Side-chain changes in an antibody Fv modelled against an XRE family regulator

The starting design is an antibody Fv that sits with loops from both chains against an XRE family transcriptional regulator from Eubacteriales. All structures are computer models, and all effects on binding are predicted from them, not measured.

Target sequence: MLFHEKLRELRVAKGFSQHFVAQQLRINDRSYQNYEYGKREPNIDTLILLSAIFKVSLDELLCRDDFLKSHEVCVDEH

Starting design: VH: EVQLVESGGGLVQPGGSLRLSCAASGYTFSNYYMNWVRQAPGKGLEWMGWINDYRGLTIYADSVKGRFTFSLDTSKSTAYLQMNSLRAEDTAVYYCARFHPDVPEGYWGQGTLVTVSS VL: DIQMTQSPSSLSASVGDRVTITCKASQNIYDDLAWYQQKPGKAPKALIYSADNLESGVPYRFSGSGSGTDFTLTISSLQPEDFATYYCQQAFNSKYTFGQGTKVEIK

Folding the sequences together gives this model.
Amino acid sequence: MLFHEKLRELRVAKGFSQHFVAQQLRINDRSYQNYEYGKREPNIDTLILLSAIFKVSLDELLCRDDFLKSHEVCVDEH
Amino acid sequence: EVQLVESGGGLVQPGGSLRLSCAASGYTFSNYYMNWVRQAPGKGLEWMGWINDYRGLTIYADSVKGRFTFSLDTSKSTAYLQMNSLRAEDTAVYYCARFHPDVPEGYWGQGTLVTVSS
Amino acid sequence: DIQMTQSPSSLSASVGDRVTITCKASQNIYDDLAWYQQKPGKAPKALIYSADNLESGVPYRFSGSGSGTDFTLTISSLQPEDFATYYCQQAFNSKYTFGQGTKVEIK
């Protein structure tokens, strides 16, 4: 799943309009829409805000579930 | 074609309980998002809240919080409304409806009547 | 909570009349507003989404306008099938509250 697709999925799941999320980020609607349409990527500060707005980890927001499973950090017992 | 069909309405005494069902068909999105809306006789529409299957998220209107519970059985494409401690003012037609900021079409069931009286 | 206030509560009109119904939000909801039509004994039917976008299959005599806090539903030439109650609904903040309704009756 691509980041812009995940972003829309999380917003829809929370029942928020695009306008509501743009207002929470204090950016204009077009800027937020460009994130959901995959035309722009948010900066780190905006990602942190999105993580807080949707109450999810950055790993979930950035679609790292498959990466984390395939690159699971093993605790070495030896 | 999306269809929503409510069932389970009827006559119940004050203080009683009733469970309504909303069966959805013709809709295959993985994310079930169902609103409950009621309308007392001669009155306007009252949004009651919604449920989805993304992490079991629910929102309730204050008028029903604590007495009513939404649930979802995604394997049956069916939403449920459990109503407890019913009062005369809960008498209404109860609708399930699919509307969301990103869904341009609002799909509504036909409604089911709940009458709370002695 | 966002309150939605419709005006008027009811009106009487003749076939062919231009009908205007207003809806006011208690705070800025941008264009996150929908309009519904309900006939007696029937479920509501969606007419307008995002303030001014006509739903599929809805006649062009219906139109929506406005943004922010003030919104209008217009029926340019009222037809017999348009006698119904109309509701606005905000879709901004996950609590999808309705206006109290406007009943349009035959004069």
């Amino acid at each position: 799943m691509l980041f812009h697709e995940k972003l829309r999925e999380l917003r829809v799941a929370k029942g928020f309009s695009q306008h509501f999320v743009a207002q929470q980020l204090r950016i204009n609607d077009r800027s937020y829409q460009n994130y959901e349409y995959g035309k722009r990527e948010p900066n780190i500060d905006t990602l942190i805000l999105l993580s807080a707005i949707f109450k999810v980890s950055l790993d979930e927001l950035l679609c790292r579930d498959d990466f984390l499973k395939s690159h699971e950090v093993c605790v070495d017992e030896h | 074609e999306v269809q929503l069909v409510e069932s389970g309405g009827g006559l119940v005494q004050p203080g009683g309980s009733l469970r309504l069902s909303c069966a959805a068909s013709g809709y295959t999105f993985s994310n079930y998002y169902m609103n409950w809306v009621r309308q007392a006789p001669g009155k306007g529409l009252e949004w009651m809240g919604w449920i989805n299957d993304y992490r079991g998220l629910t929102i309730y209107a204050d008028s029903v919080k604590g007495r009513f519970t939404f649930s979802l059985d995604t394997s049956k494409s069916t939403a449920y409304l459990q109503m407890n401690s019913l009062r005369a003012e809960d008498t209404a037609v109860y609708y399930c409806a699919r509307f969301h900021p990103d869904v341009p079409e609002g799909y509504w069931g036909q409604g089911t009547l709940v009458t709370v009286s002695s | 909570d966002i309150q939605m206030t419709q005006s008027p509560s009811s009106l009487s009109a003749s076939v062919g009349d231009r009908v205007t119904i207003t809806c006011k939000a208690s705070q800025n909801i941008y264009d996150d507003l929908a309009w519904y039509q309900q006939k007696p004994g029937k479920a509501p039917k969606a007419l307008i989404y995002s303030a001014d976008n006509l739903e599929s299959g809805v006649p062009y005599r219906f139109s929506g306008s406005g943004s922010g806090t003030d919104f209008t539903l217009t029926i340019s030439s009222l037809q017999p099938e348009d006698f119904a109650t109309y509701y606005c609904q905000q879709a901004f903040n996950s609590k999808y509250t309705f206006g109290q309704g406007t009943k349009v009756e035959i004069k």

Numbering runs sequentially along each chain. The heavy chain covers the target helix spanning Arg8 to Lys14 and reaches target Glu60. Both chains meet the target's Gly15 to Ser17 loop, and the light chain continues onto the next helix at His19, Phe20 and Gln23.

If light-chain Phe92Tyr and Ser94Arg are introduced, predicted binding is greatly impaired relative to the starting design. Originally, Phe92 hydrogen-bonds through its backbone to target Ser17 and lies against His19, Phe20 and Gln23, while Ser94 shares a backbone hydrogen bond with target Gly15. The mutant cannot be placed reliably. Arginine may crowd the target loop, but its effect is not isolated.

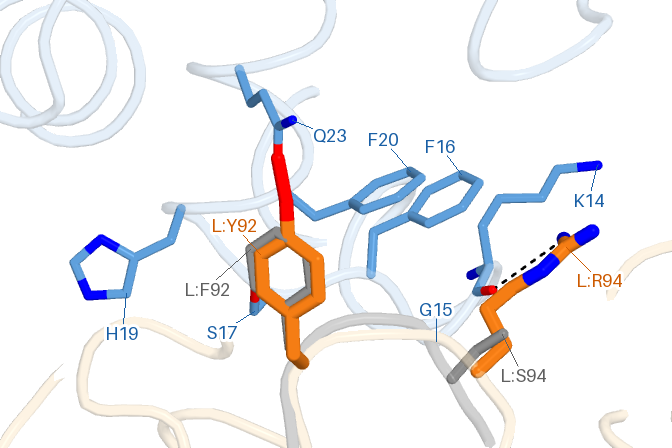
Light-chain Phe92Tyr and Ser94Arg near target Gly15, Ser17 and Phe20, with old side chains gray, new ones orange and target residues blue. Each close-up shows one of several predicted models, with close polar atoms joined by dashes; only those that persist from model to model count as bonds in the text.

Heavy-chain Tyr33His, Arg55Lys and Leu57Ile together raise predicted affinity. Tyr33 rests against target Gly15, whereas the smaller His33 hydrogen-bonds to the backbone of target Val12 and Ala13. Lys55 keeps the salt bridge to target Glu60, and Ile57 touches target Ala13 as well as Lys14. The new hydrogen bonds and packing plausibly outweigh a lost contact between light-chain Ser94 and target Gly15. All three changes are carried forward.

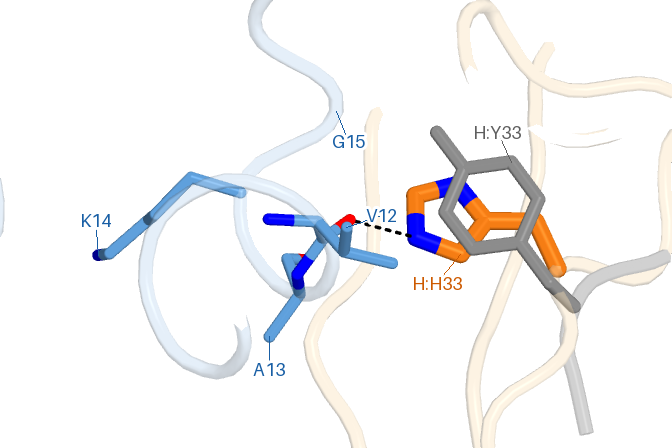
Heavy-chain Tyr33His beside target Val12, Ala13, Lys14 and Gly15.

With light-chain Asp32Ser and Phe92Asp, modelled engagement wanes sharply against the best design so far. Asp32 normally hydrogen-bonds to target Ser17 and, like the Phe92 ring, touches target His19. No dependable arrangement emerges for the mutant, perhaps because a shorter polar group and a charge in place of a ring undermine the same patch.

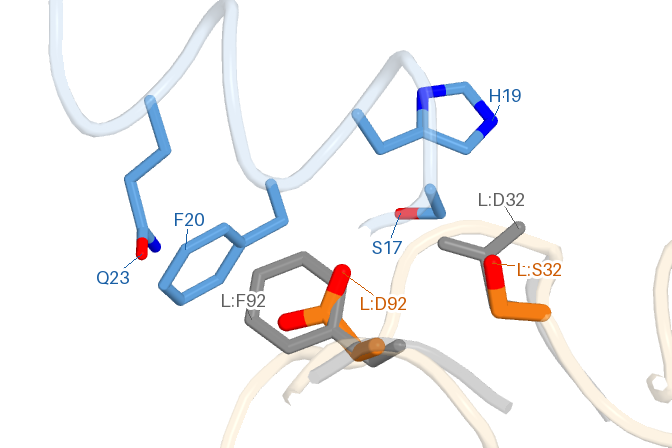
Light-chain Asp32Ser and Phe92Asp, overlaid on the earlier pose, near target Ser17, His19 and Phe20.

According to the prediction, the light-chain Tyr96Pro mutant binds better than the best design so far. Tyr96 touches target Gly15 and hydrogen-bonds to its backbone, while proline makes no lasting target contact. The contacts do not explain the gain, although proline may restrain the binder's loop in a useful shape. The change is kept.

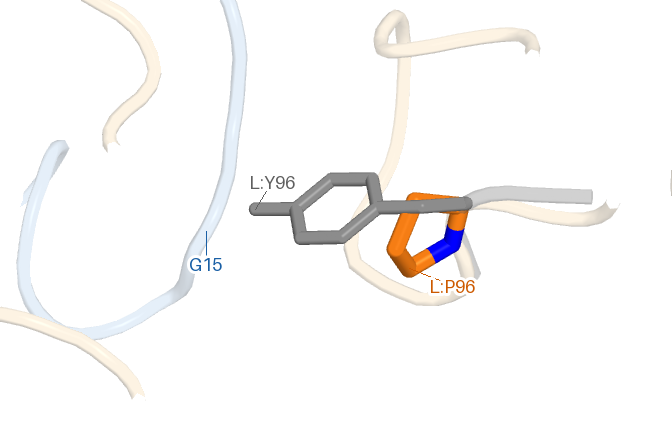
Light-chain Tyr96Pro beside target Gly15.

Predicted binding with light-chain Phe92Tyr alone worsens. Both residues make backbone hydrogen bonds to target Ser17 and lie against His19 and Phe20, so no lost contact accounts for the result. The added hydroxyl may be poorly accommodated, and phenylalanine stays.

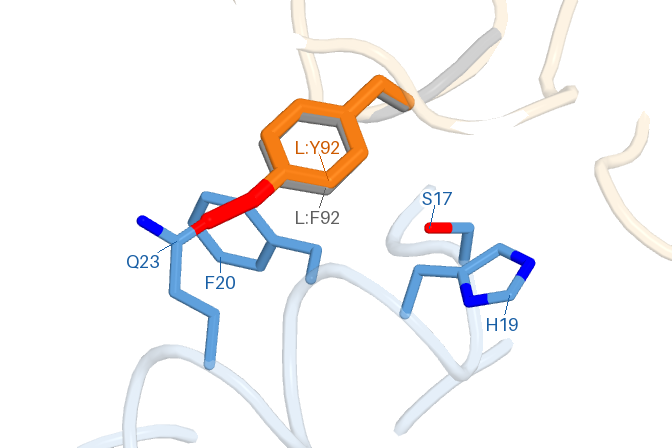
Light-chain Phe92Tyr near target Ser17, His19, Phe20 and Gln23.

With heavy-chain Tyr54Phe and light-chain Tyr30Ile, the computed interaction loses strength against the best design so far. Phe54 retains contact with target Glu9 and Ala13 but gives up the hydrogen bond to Lys6 and the packing against Leu10. Ile30 touches target His19, as tyrosine does. This mutant alone cannot show which change is responsible.

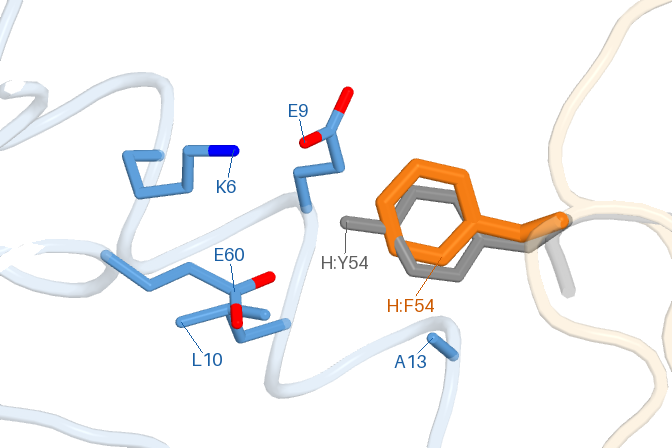
Heavy-chain Tyr54Phe near target Lys6, Glu9, Leu10 and Ala13.

If heavy-chain Tyr54Phe is introduced by itself, predicted binding is about unchanged, and tyrosine is retained. The hydrogen bond to target Lys6 disappears, but the ring still covers Glu9, Leu10 and Ala13. The hydroxyl therefore seems dispensable, which points to light-chain Tyr30Ile as the likelier cause of the preceding loss.

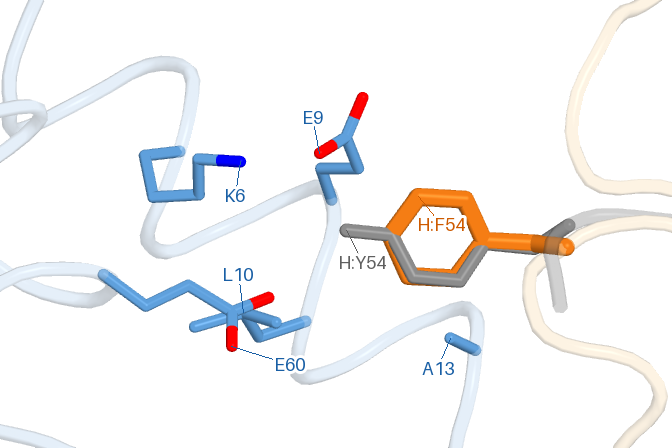
Heavy-chain Tyr54Phe with target Lys6, Glu9, Leu10, Ala13 and Glu60.

Light-chain Asp31Glu, Asp32Gln and Asn93Thr together send predicted affinity far down. In the best design so far, Asp31 hydrogen-bonds to target His19, Asp32 to target Ser17, and Asn93 touches target Phe20. The mutant has no trustworthy placement. Lengthening both aspartates could push their polar groups out of position, though the branched threonine may also contribute.

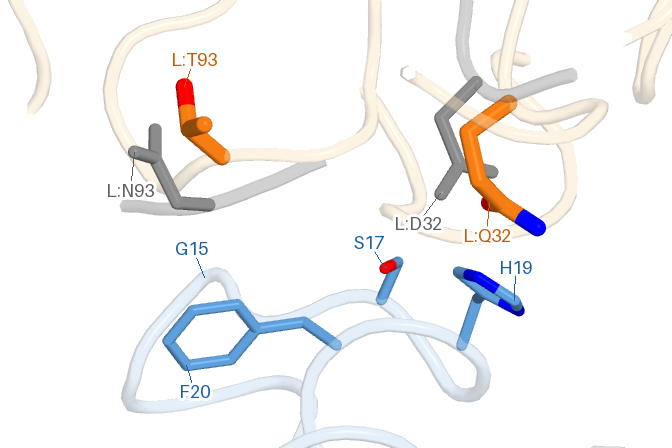
Light-chain Asp32Gln and Asn93Thr near target Gly15, Ser17, His19 and Phe20.

Modelled engagement by the heavy-chain Tyr54Ser and Pro101Asn mutant weakens greatly, and its position on the target is uncertain. Serine removes the ring that covers target Glu9, Leu10 and Ala13, which the tolerated phenylalanine preserves. Pro101 only grazes target Arg11, Val12, Gly15 and Phe16, but it may stiffen its own loop, so either change could matter.

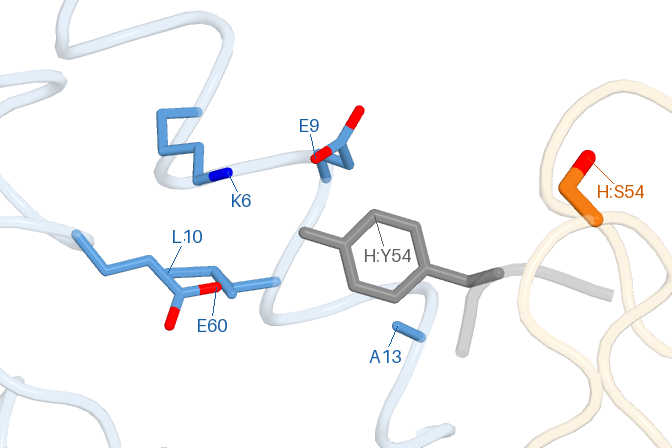
Heavy-chain Tyr54Ser near target Lys6, Glu9, Leu10 and Ala13.

The mutant with heavy-chain Trp50Thr and light-chain Phe92His is predicted to bind far worse than the best design so far. Trp50 lies against target Lys14, and Phe92 against target His19 and Phe20. The new contacts cannot be assigned reliably, but smaller, more polar replacements probably sacrifice hydrophobic packing in both chains.

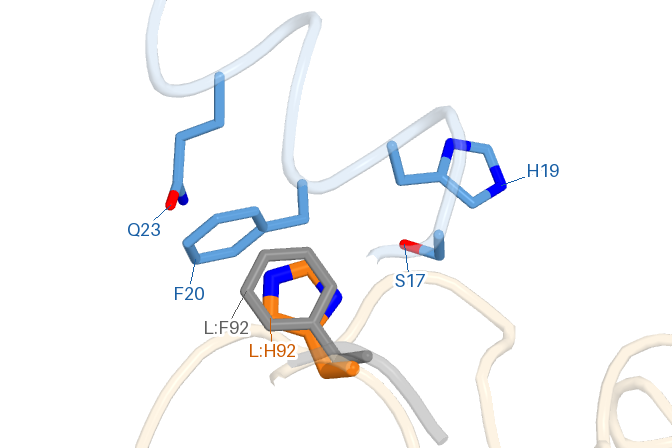
Light-chain Phe92His, overlaid on the earlier pose, near target Ser17, His19 and Phe20.

Computed binding with light-chain Tyr30Met worsens. Methionine still touches target His19, so simply reaching that residue appears insufficient. Together with the isoleucine result, this suggests that a flat aromatic ring suits the histidine better than an aliphatic chain does.

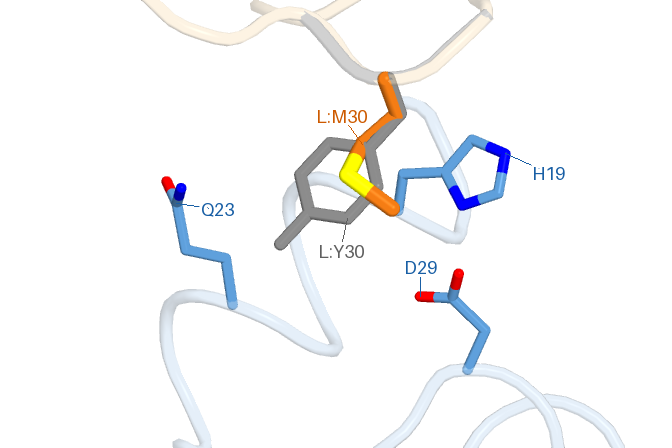
Light-chain Tyr30Met near target His19, Gln23 and Asp29.

With heavy-chain Asp102Glu and light-chain Phe92Val, the predicted interaction loses much of its strength. In the best design so far, Asp102 forms salt bridges with target Arg8 and Arg11. Glutamate keeps the charge but extends its reach, while valine removes the ring beside target His19 and Phe20. The mutant settles into no convincing arrangement, and the two effects cannot be separated.

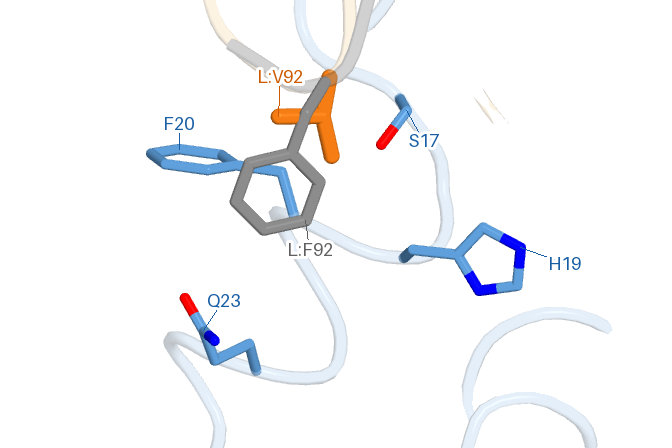
Light-chain Phe92Val, overlaid on the earlier pose, near target Ser17, His19 and Phe20.

If heavy-chain Ile57Val is introduced, binding is expected to be severely impaired. Ile57 only brushes target Ala13 in the best design so far, and valine, one carbon smaller, holds no steady contact. So small a difference does not explain so large a loss, though isoleucine may also support neighbouring binder residues.

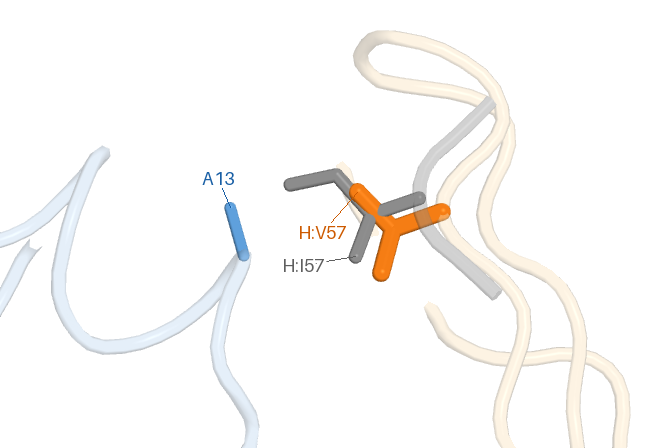
Heavy-chain Ile57Val beside target Ala13.

Heavy-chain His100Asn with light-chain Ser94Asp moves predicted affinity up. Asn100 keeps the contact with target Val12, while Asp94 touches target Gly15 in addition to the Phe16 that serine reaches. Heavy-chain Asp102 also gains contact with target Val12. A closer fit around the end of the helix may explain the gain, but neither change can be credited alone. Both are carried forward.

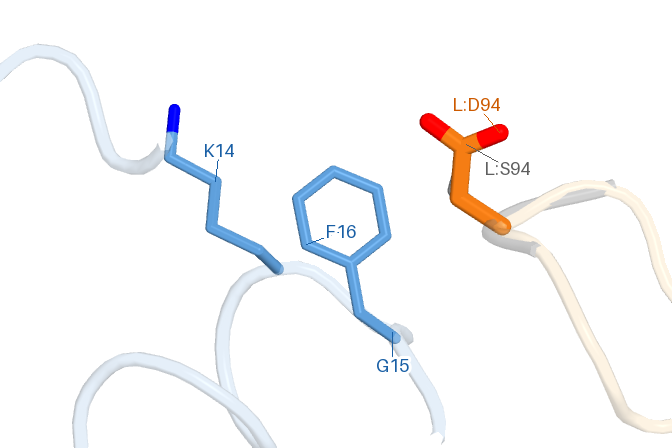
Light-chain Ser94Asp near target Lys14, Gly15 and Phe16.

With heavy-chain His33Trp, Ile57Val and Pro101Leu, modelled engagement falls far below that of the best design so far. Trp33 trades a hydrogen bond to the target Val12 backbone for contact with Gly15. Val57 merely grazes target Lys14, where isoleucine packs against both Ala13 and Lys14, and Leu101 keeps proline's contacts with target Gly15 and Phe16. Heavy-chain Asn31 loses target Val12, and heavy-chain Tyr54 shifts its packing from target Glu9 and Ala13 to Glu60. Bulkier residues may displace the loops, although Ile57Val was already very costly alone.

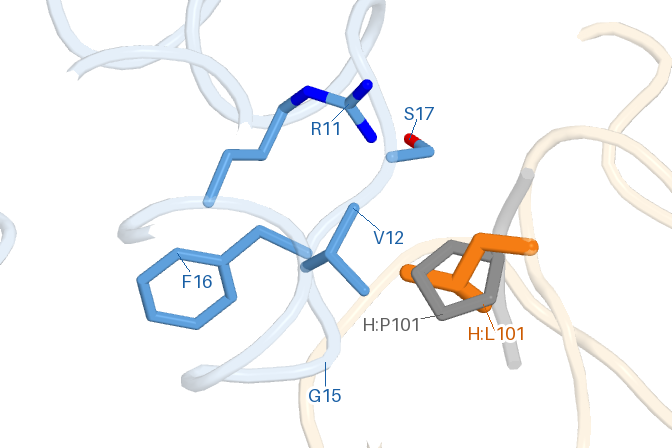
Heavy-chain Pro101Leu near target Arg11, Val12, Gly15 and Phe16.

The best design overall carries heavy-chain Tyr33His, Arg55Lys, Leu57Ile and His100Asn with light-chain Ser94Asp and Tyr96Pro. It is predicted to bind far better than the starting design, with a confidently modelled interface.

Final design: VH: EVQLVESGGGLVQPGGSLRLSCAASGYTFSNYHMNWVRQAPGKGLEWMGWINDYKGITIYADSVKGRFTFSLDTSKSTAYLQMNSLRAEDTAVYYCARFNPDVPEGYWGQGTLVTVSS VL: DIQMTQSPSSLSASVGDRVTITCKASQNIYDDLAWYQQKPGKAPKALIYSADNLESGVPYRFSGSGSGTDFTLTISSLQPEDFATYYCQQAFNDKPTFGQGTKVEIK

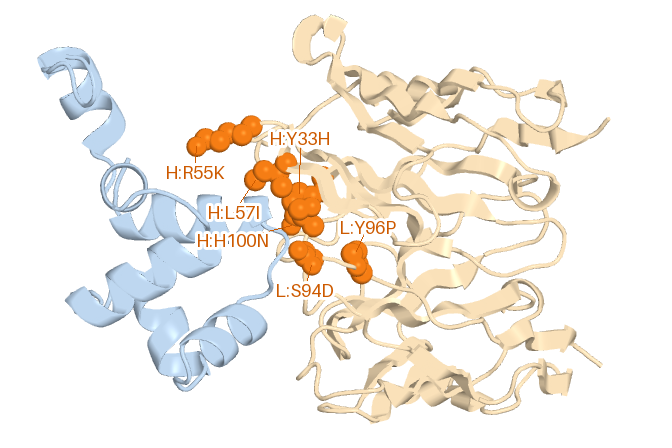
The final complex, with the target pale blue, the binder pale orange and side chains that differ from the start as orange spheres.

On the heavy chain, the predictions favor polar groups at positions 31, 33 and 52 that hydrogen-bond to the target backbone at Glu9, Val12 and Ala13. Around them, Trp50, an aromatic ring at 54 and isoleucine at 57 pack along the helix, while Asn100 and Pro101 meet its end and the following loop. Complementary charges flank this patch, with heavy-chain Asp102 facing target Arg8 and Arg11, and heavy-chain Lys55 facing target Glu60.

On the light chain, they favor Tyr30 and Phe92 against target His19, short acidic side chains at 31 and 32, and a backbone at 92 that pairs with target Ser17. Asp94 fits beside the target loop, and proline is preferred to tyrosine at 96 despite making no steady contact. The predictions argue against valine at heavy-chain 57, aliphatic residues at light-chain 30 and even an added hydroxyl at light-chain 92. Combinations that strip away the rings at heavy-chain 50 or 54 or light-chain 92, or that resize the contacting aspartates, are also disfavored.